# Mutating a nanobody against an IrrE N-terminal-like domain

The target is an IrrE N-terminal-like domain-containing protein from an Anaerolineales bacterium.

Target sequence: MPETHSALALAAEDTWEAGELAMLDEIVTAVVGALDRQGLNGRELLDGYQFRRQPGEYLVDRPGDIALVNHATQEITLADAAFKRLRGFYIIHELGHVVDWRTGRQLSATFHARIGSDLENQATADGFWLNLHARDDLEEATADAFALWIMAAYAPGYRPVFAYTPLTADYEGLKAALAASLAALPRP

Starting nanobody, numbered sequentially: QVQLQESGGGLVMTGGSLRLSCAVSGRDFDDLIVAWFRQAPGKEREFVSGMLVFNGASYSADSVKDRFTISRDKTKNTVYLQMNSLKPEDTAVYYCAAVDENKLPRIPNPDDYDYWGQGTQVTVSS

Predicted structure:
Amino acid sequence: MPETHSALALAAEDTWEAGELAMLDEIVTAVVGALDRQGLNGRELLDGYQFRRQPGEYLVDRPGDIALVNHATQEITLADAAFKRLRGFYIIHELGHVVDWRTGRQLSATFHARIGSDLENQATADGFWLNLHARDDLEEATADAFALWIMAAYAPGYRPVFAYTPLTADYEGLKAALAASLAALPRP
Amino acid sequence: QVQLQESGGGLVMTGGSLRLSCAVSGRDFDDLIVAWFRQAPGKEREFVSGMLVFNGASYSADSVKDRFTISRDKTKNTVYLQMNSLKPEDTAVYYCAAVDENKLPRIPNPDDYDYWGQGTQVTVSS
């Protein structure tokens, strides 16, 4: 029987390696903890979603994609590379989409209000985007910012500067804009 | 271990173009962040452009962002720097550097890179 993760279920029919389970547990714990510190209910925001495992370096019907969330089915599908790349950054990116969806897209709307003109101008921009879609898509940019914000708590001992936008100028500015966007969300 | 070999440097007139190459061997190319740095005489080494090889995501310094483009060819294990509209202030030795992506480096910080090439000279004349 697959182990139930702390806030997210695992698909019972899928095959999971012990190291993958450990990484998911660490990630979900970090995400829930960070959301709770913002006064949000992290467990409730993630409730109903489950992880799915799809063997292969990339997702079968999505060339170049290694993780994907489907909000209609509440499934987060992970290929082999999702566990390999940037210590789970792309898994956390998908959890950012879950949070945004569960807030009715208010997270991405609020984040856009803080940085939107720079994002729209920055199709040609100076920022380092760990996900190529983040240049062209507000929701993707928000999910990247969410993952970067979580990585500060998750990646022990070191906090590299990855991504910039001209408005935020650096990693700290991007984190602050996302944290402020989370703080502005309605409370239950 | 990881070896980096730069090529493509040379003398070019102001307004001209060059393409630098960084051939990477000794490790899985897809696992690396690769960046270009440059050093002019009497100056500190400065970041030019960097890339996450896995998906091609890239970042360039403000001073070059409109003129320089970083790219890669995974079949040749090579990262390129296309330099257009060159200016005399672009004159420098250009270095390729690399580090494992899972070290989560500060991409513009040369101290976070483990592997360095020997450098290639770029000279932009008036």

None of these binders was made or tested; all structures and binding effects are computed.

## Step 1: A57D

The nanobody's A57, in CDR2, rests against target F128. With aspartate there, predicted binding is reduced, and the starting design remains the current lead. The pose shifts and D57 meets target L130, probably an awkward neighbor for a carboxylate.

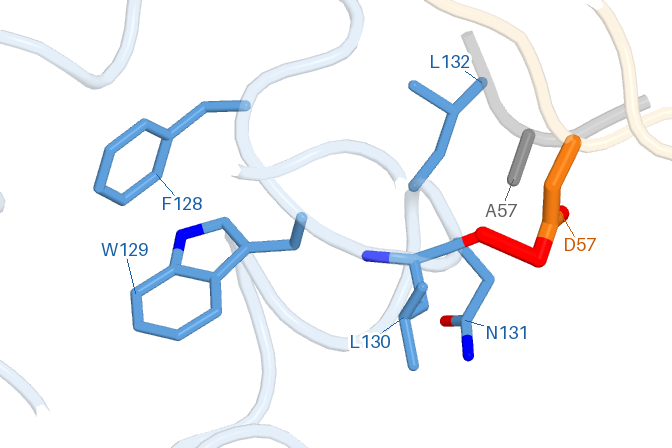
A57D near target F128 and L130, with the old side chain gray, the new one orange and target residues blue. The close-ups each come from a single predicted structure, whose polar contacts are dashed; the discussion ignores those that don't recur across predictions.

## Step 2: I107H

In CDR3, I107 also leans on target F128. The histidine variant scores below the current lead and is dropped. H107 touches target V161 instead, apparently too little to replace the hydrophobic contact in this setting.

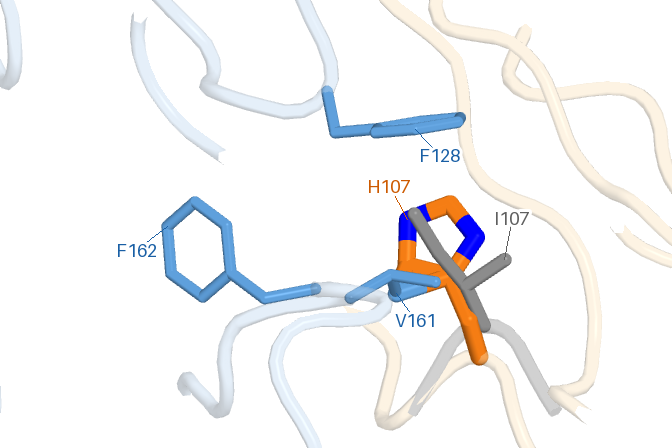
I107H with target F128, V161 and F162.

## Step 3: G50N, L52F, F54L

Within CDR2, G50 has no steady partner, L52 contacts target L86, and F54 nestles among target Y58, I66 and R85. Predicted binding is sharply reduced, so the lead stays. No reliable pose emerges, though losing the ring at 54 could contribute.

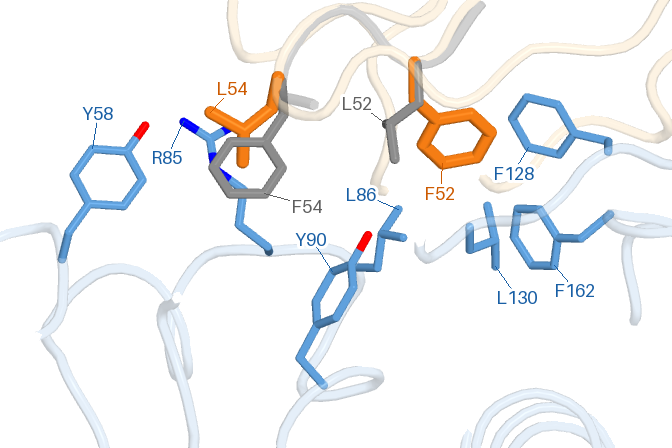
F54L and L52F, overlaid on the earlier pose, near target Y58, R85 and L86.

## Step 4: F54Q, Y59F, I107V

These mutations alter F54, in its cluster around target I66; Y59, against target G127, F128 and Y164; and I107, on target F128. The variant badly underperforms in silico and is discarded. Its placement is uncertain, so contacts cannot identify the cause.

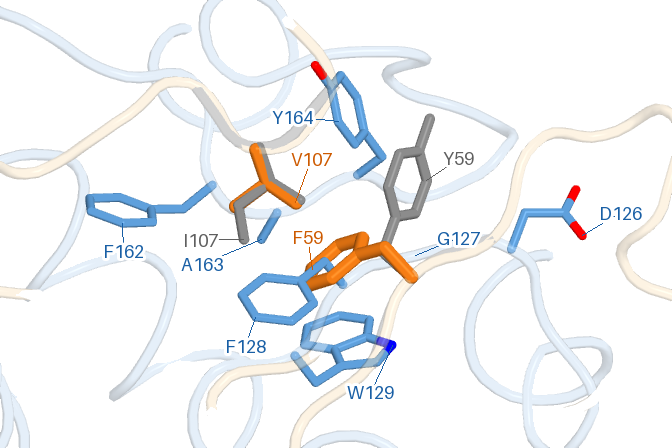
Y59F and I107V on the earlier pose, beside target F128 and Y164.

## Step 5: N55S, S58N, E101M

N55 hydrogen-bonds to target Y90 and the L130 backbone, while S58 grazes target G127 and F128. E101 forms a salt bridge with target R85 and contacts L86. The predicted effect is strongly negative, and the lead stands. There is no dependable pose, but methionine cannot preserve that salt bridge.

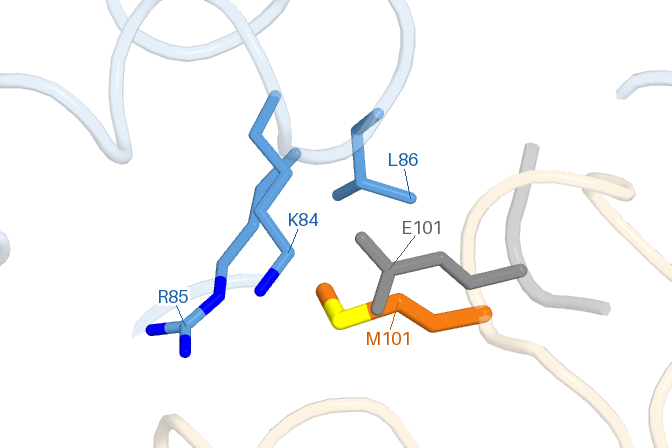
E101M with target K84, R85 and L86.

## Step 6: F54L, N55L, P108D

Here the mutations replace F54's ring beside target Y58, N55's hydrogen-bonding amide, and P108, which lies on target Y164. The combination scores far below the current lead and is abandoned. Without a credible docking arrangement, the blame cannot be divided.

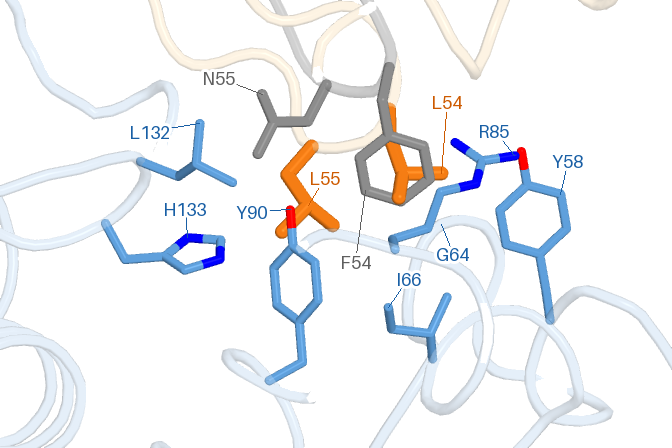
F54L and N55L near target Y58, I66 and Y90.

## Step 7: G50D, F54Y, D112A

Neither G50 nor D112 steadily touches the target, while F54 gains a hydroxyl within its cluster around target I66. The set is predicted to destabilize the complex severely and is rejected. The pose is unresolved; crowding at 54 or a disturbed nanobody fold are both possibilities.

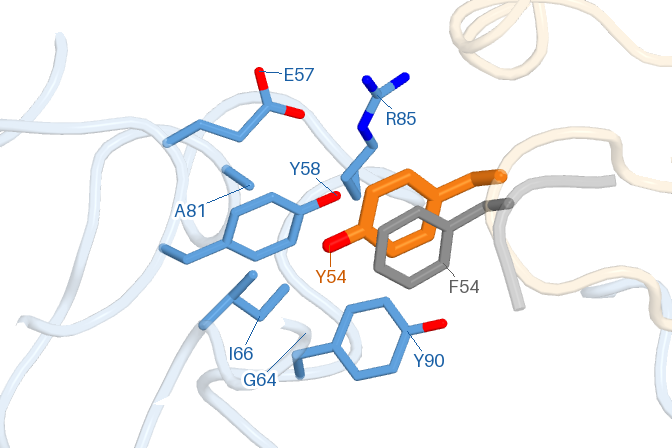
F54Y among target Y58, I66 and R85.

## Step 8: L52F, A57L, Y59R

L52 sits on target L86, A57 on target F128, and Y59 across target G127, F128 and Y164. Predicted binding is reduced, leaving the lead in place. F52 keeps L86, L57 only brushes target W129, and R59 hydrogen-bonds to the target D126 backbone. That may not repay the lost aromatic contacts and E101's lost hydrogen bond to target L86.

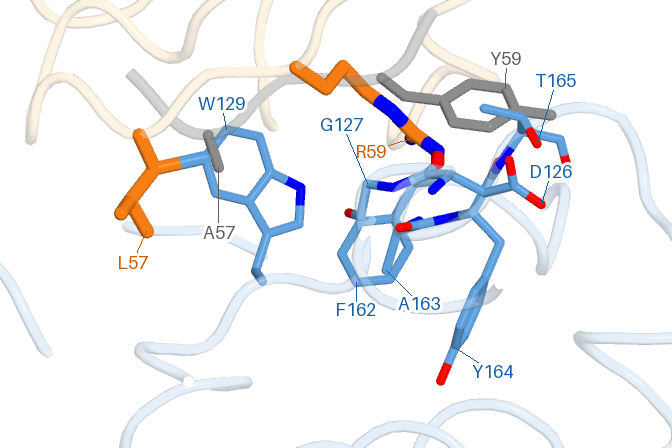
Y59R and A57L near target D126, G127 and W129.

## Step 9: L52F

This time L52, on target L86, changes alone. The variant underperforms in silico and is not kept. F52 also reaches target L130 and F162, but the pose shifts, breaking D31's salt bridge to target K84 and E101's hydrogen bond to target L86. The extra bulk seems to cost polar contacts.

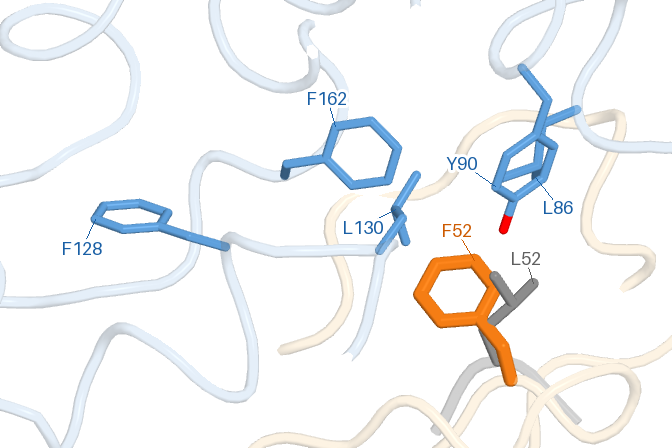
L52F with target L86, L130 and F162.

## Step 10: Y59G, R106S, I107H

Y59 and I107 both contact target F128, while R106 skims the target loop from Y158 to V161. Predicted binding is improved, and this becomes the current lead.

The nanobody repositions, and its P105 and H107 pair backbone to backbone with target R159. H107 also hydrogen-bonds to target P160 and V161, S106 lies against R159, and G59 barely reaches target F162. Since I107H alone was unfavorable, shrinking 59, 106 or both probably lets CDR3 settle along this loop.

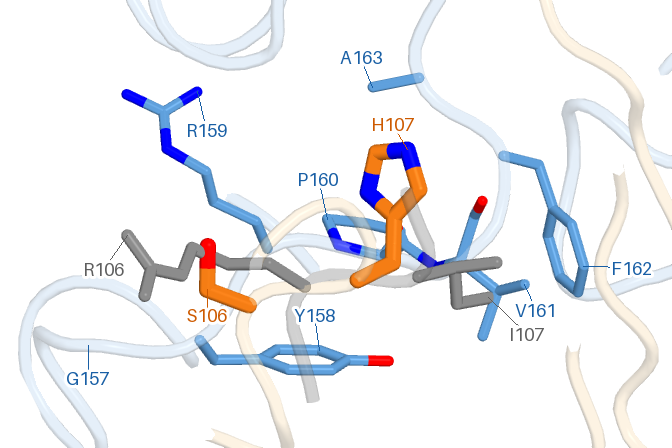
I107H and R106S along target R159, P160 and V161.

## Step 11: A57D

In the current lead, A57 rests on target F162. Aspartate now has a positive predicted effect and is carried forward. D57 keeps F162, while the pose shifts and framework K65 reaches target D126. The contacts do not fully explain the reversal from step 1, but the mutation's value evidently depends on its surroundings.

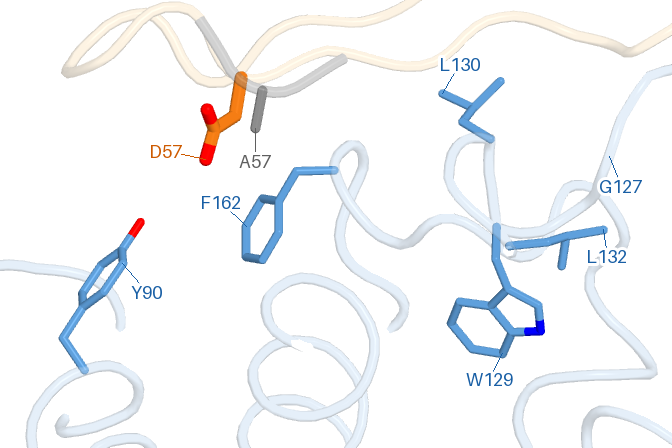
A57D near target L130 and F162.

## Step 12: D31T, S58V, S106F

D31, in CDR1, forms salt bridges with target K84 and R85. S58 lightly touches target V161 and F162, and S106 target G157 and R159. The variant scores far below the current lead and is set aside. It cannot be placed reliably; lost charge at 31 or added bulk at 106 may be responsible.

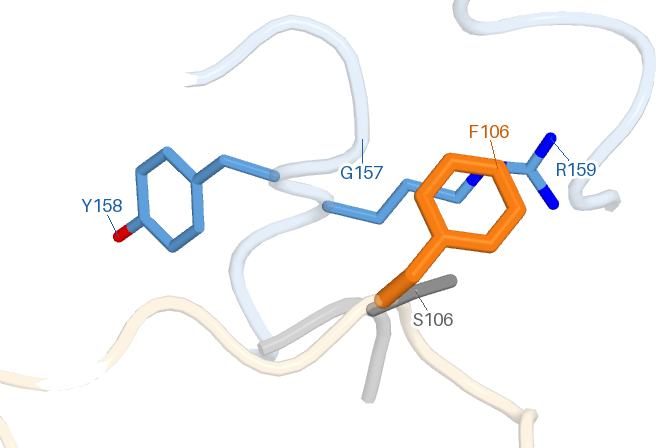
S106F, superimposed on the earlier pose, beside target G157, Y158 and R159.

## Step 13: D30T, G59V, E101R

D30's backbone hydrogen-bonds to target R85, G59 pairs with the target V161 backbone, and E101 holds its salt bridge to R85. Predicted binding is greatly reduced, so the lead is retained. No convincing pose appears. Arginine facing R85 would plausibly turn attraction into repulsion, and valine could crowd the backbone pairing.

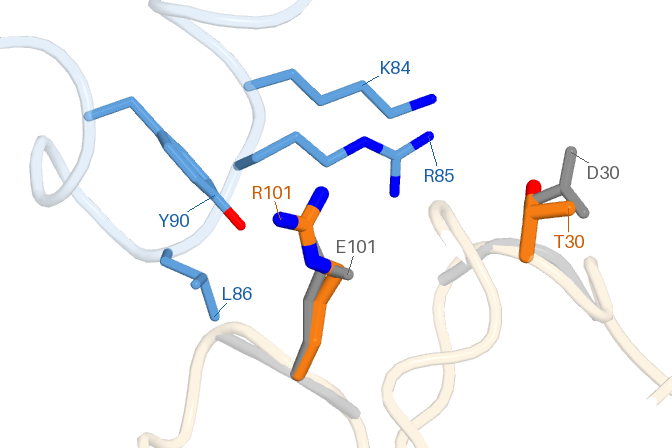
E101R and D30T on the earlier pose, near target K84, R85 and L86.

## Step 14: L52I, G59Y, H107I

L52 contacts target L86 and F162, while G59 and H107 bond to the target backbone at V161 and R159, respectively. These mutations are predicted to destabilize the complex markedly and are dropped. In the shifted pose, I52 hardly touches L86, Y59 returns to target Y164, and I107 has no steady partner. P105 also loses its bond to R159, suggesting that CDR3 has come off the target loop.

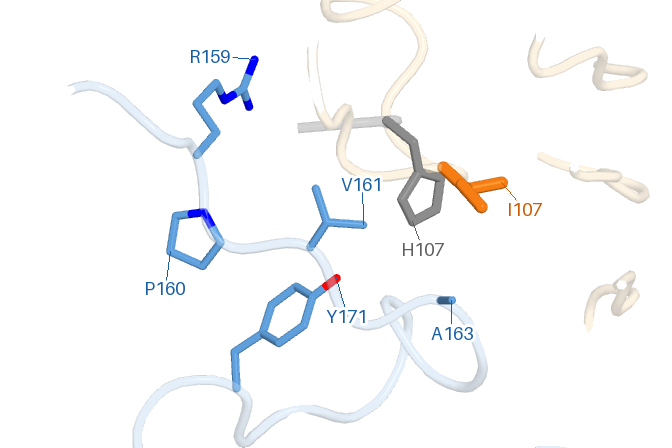
H107I with target R159, P160 and V161.

## Step 15: D28T, N55K, P108D

D28 and P108 make no steady target contact in the current lead, and N55 hydrogen-bonds to target Y90. The variant outperforms the lead in silico and replaces it. K55 lies along Y90 and hydrogen-bonds to the target G64 backbone, D108 forms a salt bridge with target R159, and S106 gains a hydrogen bond to that arginine. T28 makes no steady contact. The new polar interactions probably outweigh the contacts N102 and H107 lose, though no mutation can be credited alone.

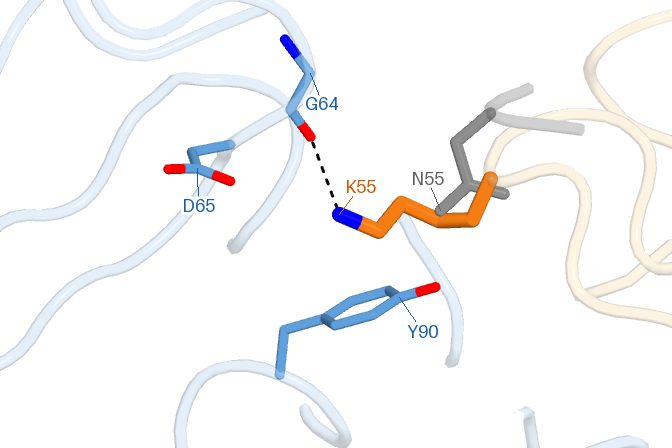
N55K with target G64, D65 and Y90.

## The resulting design

The best design is that of step 15, carrying D28T, N55K, A57D, Y59G, R106S, I107H and P108D. Its modelled interface is confident, and it scores far above the start.

Final sequence: QVQLQESGGGLVMTGGSLRLSCAVSGRTFDDLIVAWFRQAPGKEREFVSGMLVFKGDSGSADSVKDRFTISRDKTKNTVYLQMNSLKPEDTAVYYCAAVDENKLPSHDNPDDYDYWGQGTQVTVSS

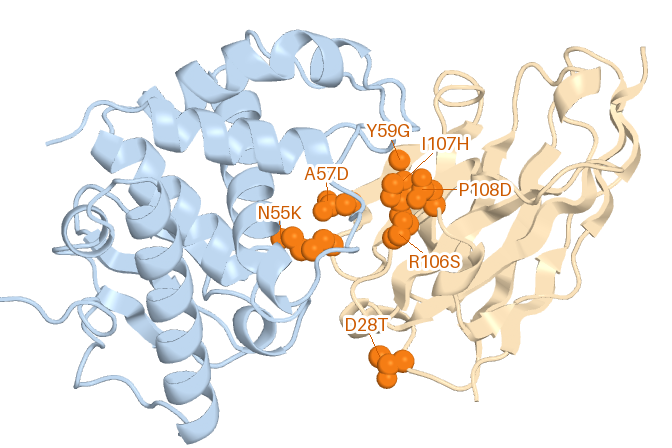
The final complex, with target pale blue, nanobody pale orange and mutated side chains as orange spheres.

## What the predictions favor

Around target R85 and L86, the predictions favor acidic nanobody residues at 31 and 101, N102 bonding to the target backbone, and leucines at 52 and 104. F54 fills the neighboring patch by target Y58 and I66. Every variant replacing it fares much worse, though always alongside other mutations.

Along target R159 to V161, they favor close backbone pairing through P105 and H107, with glycine at 59, serine at 106 and aspartate at 108 facing R159. Lysine at 55 suits the space between target G64 and Y90.

The models argue against phenylalanine at 52 and, less directly, against removing the acids near R85 or restoring bulk at 59 and 106. D57 and H107 are favored only in combination with other mutations, as each lowers predicted binding when placed alone on the starting design.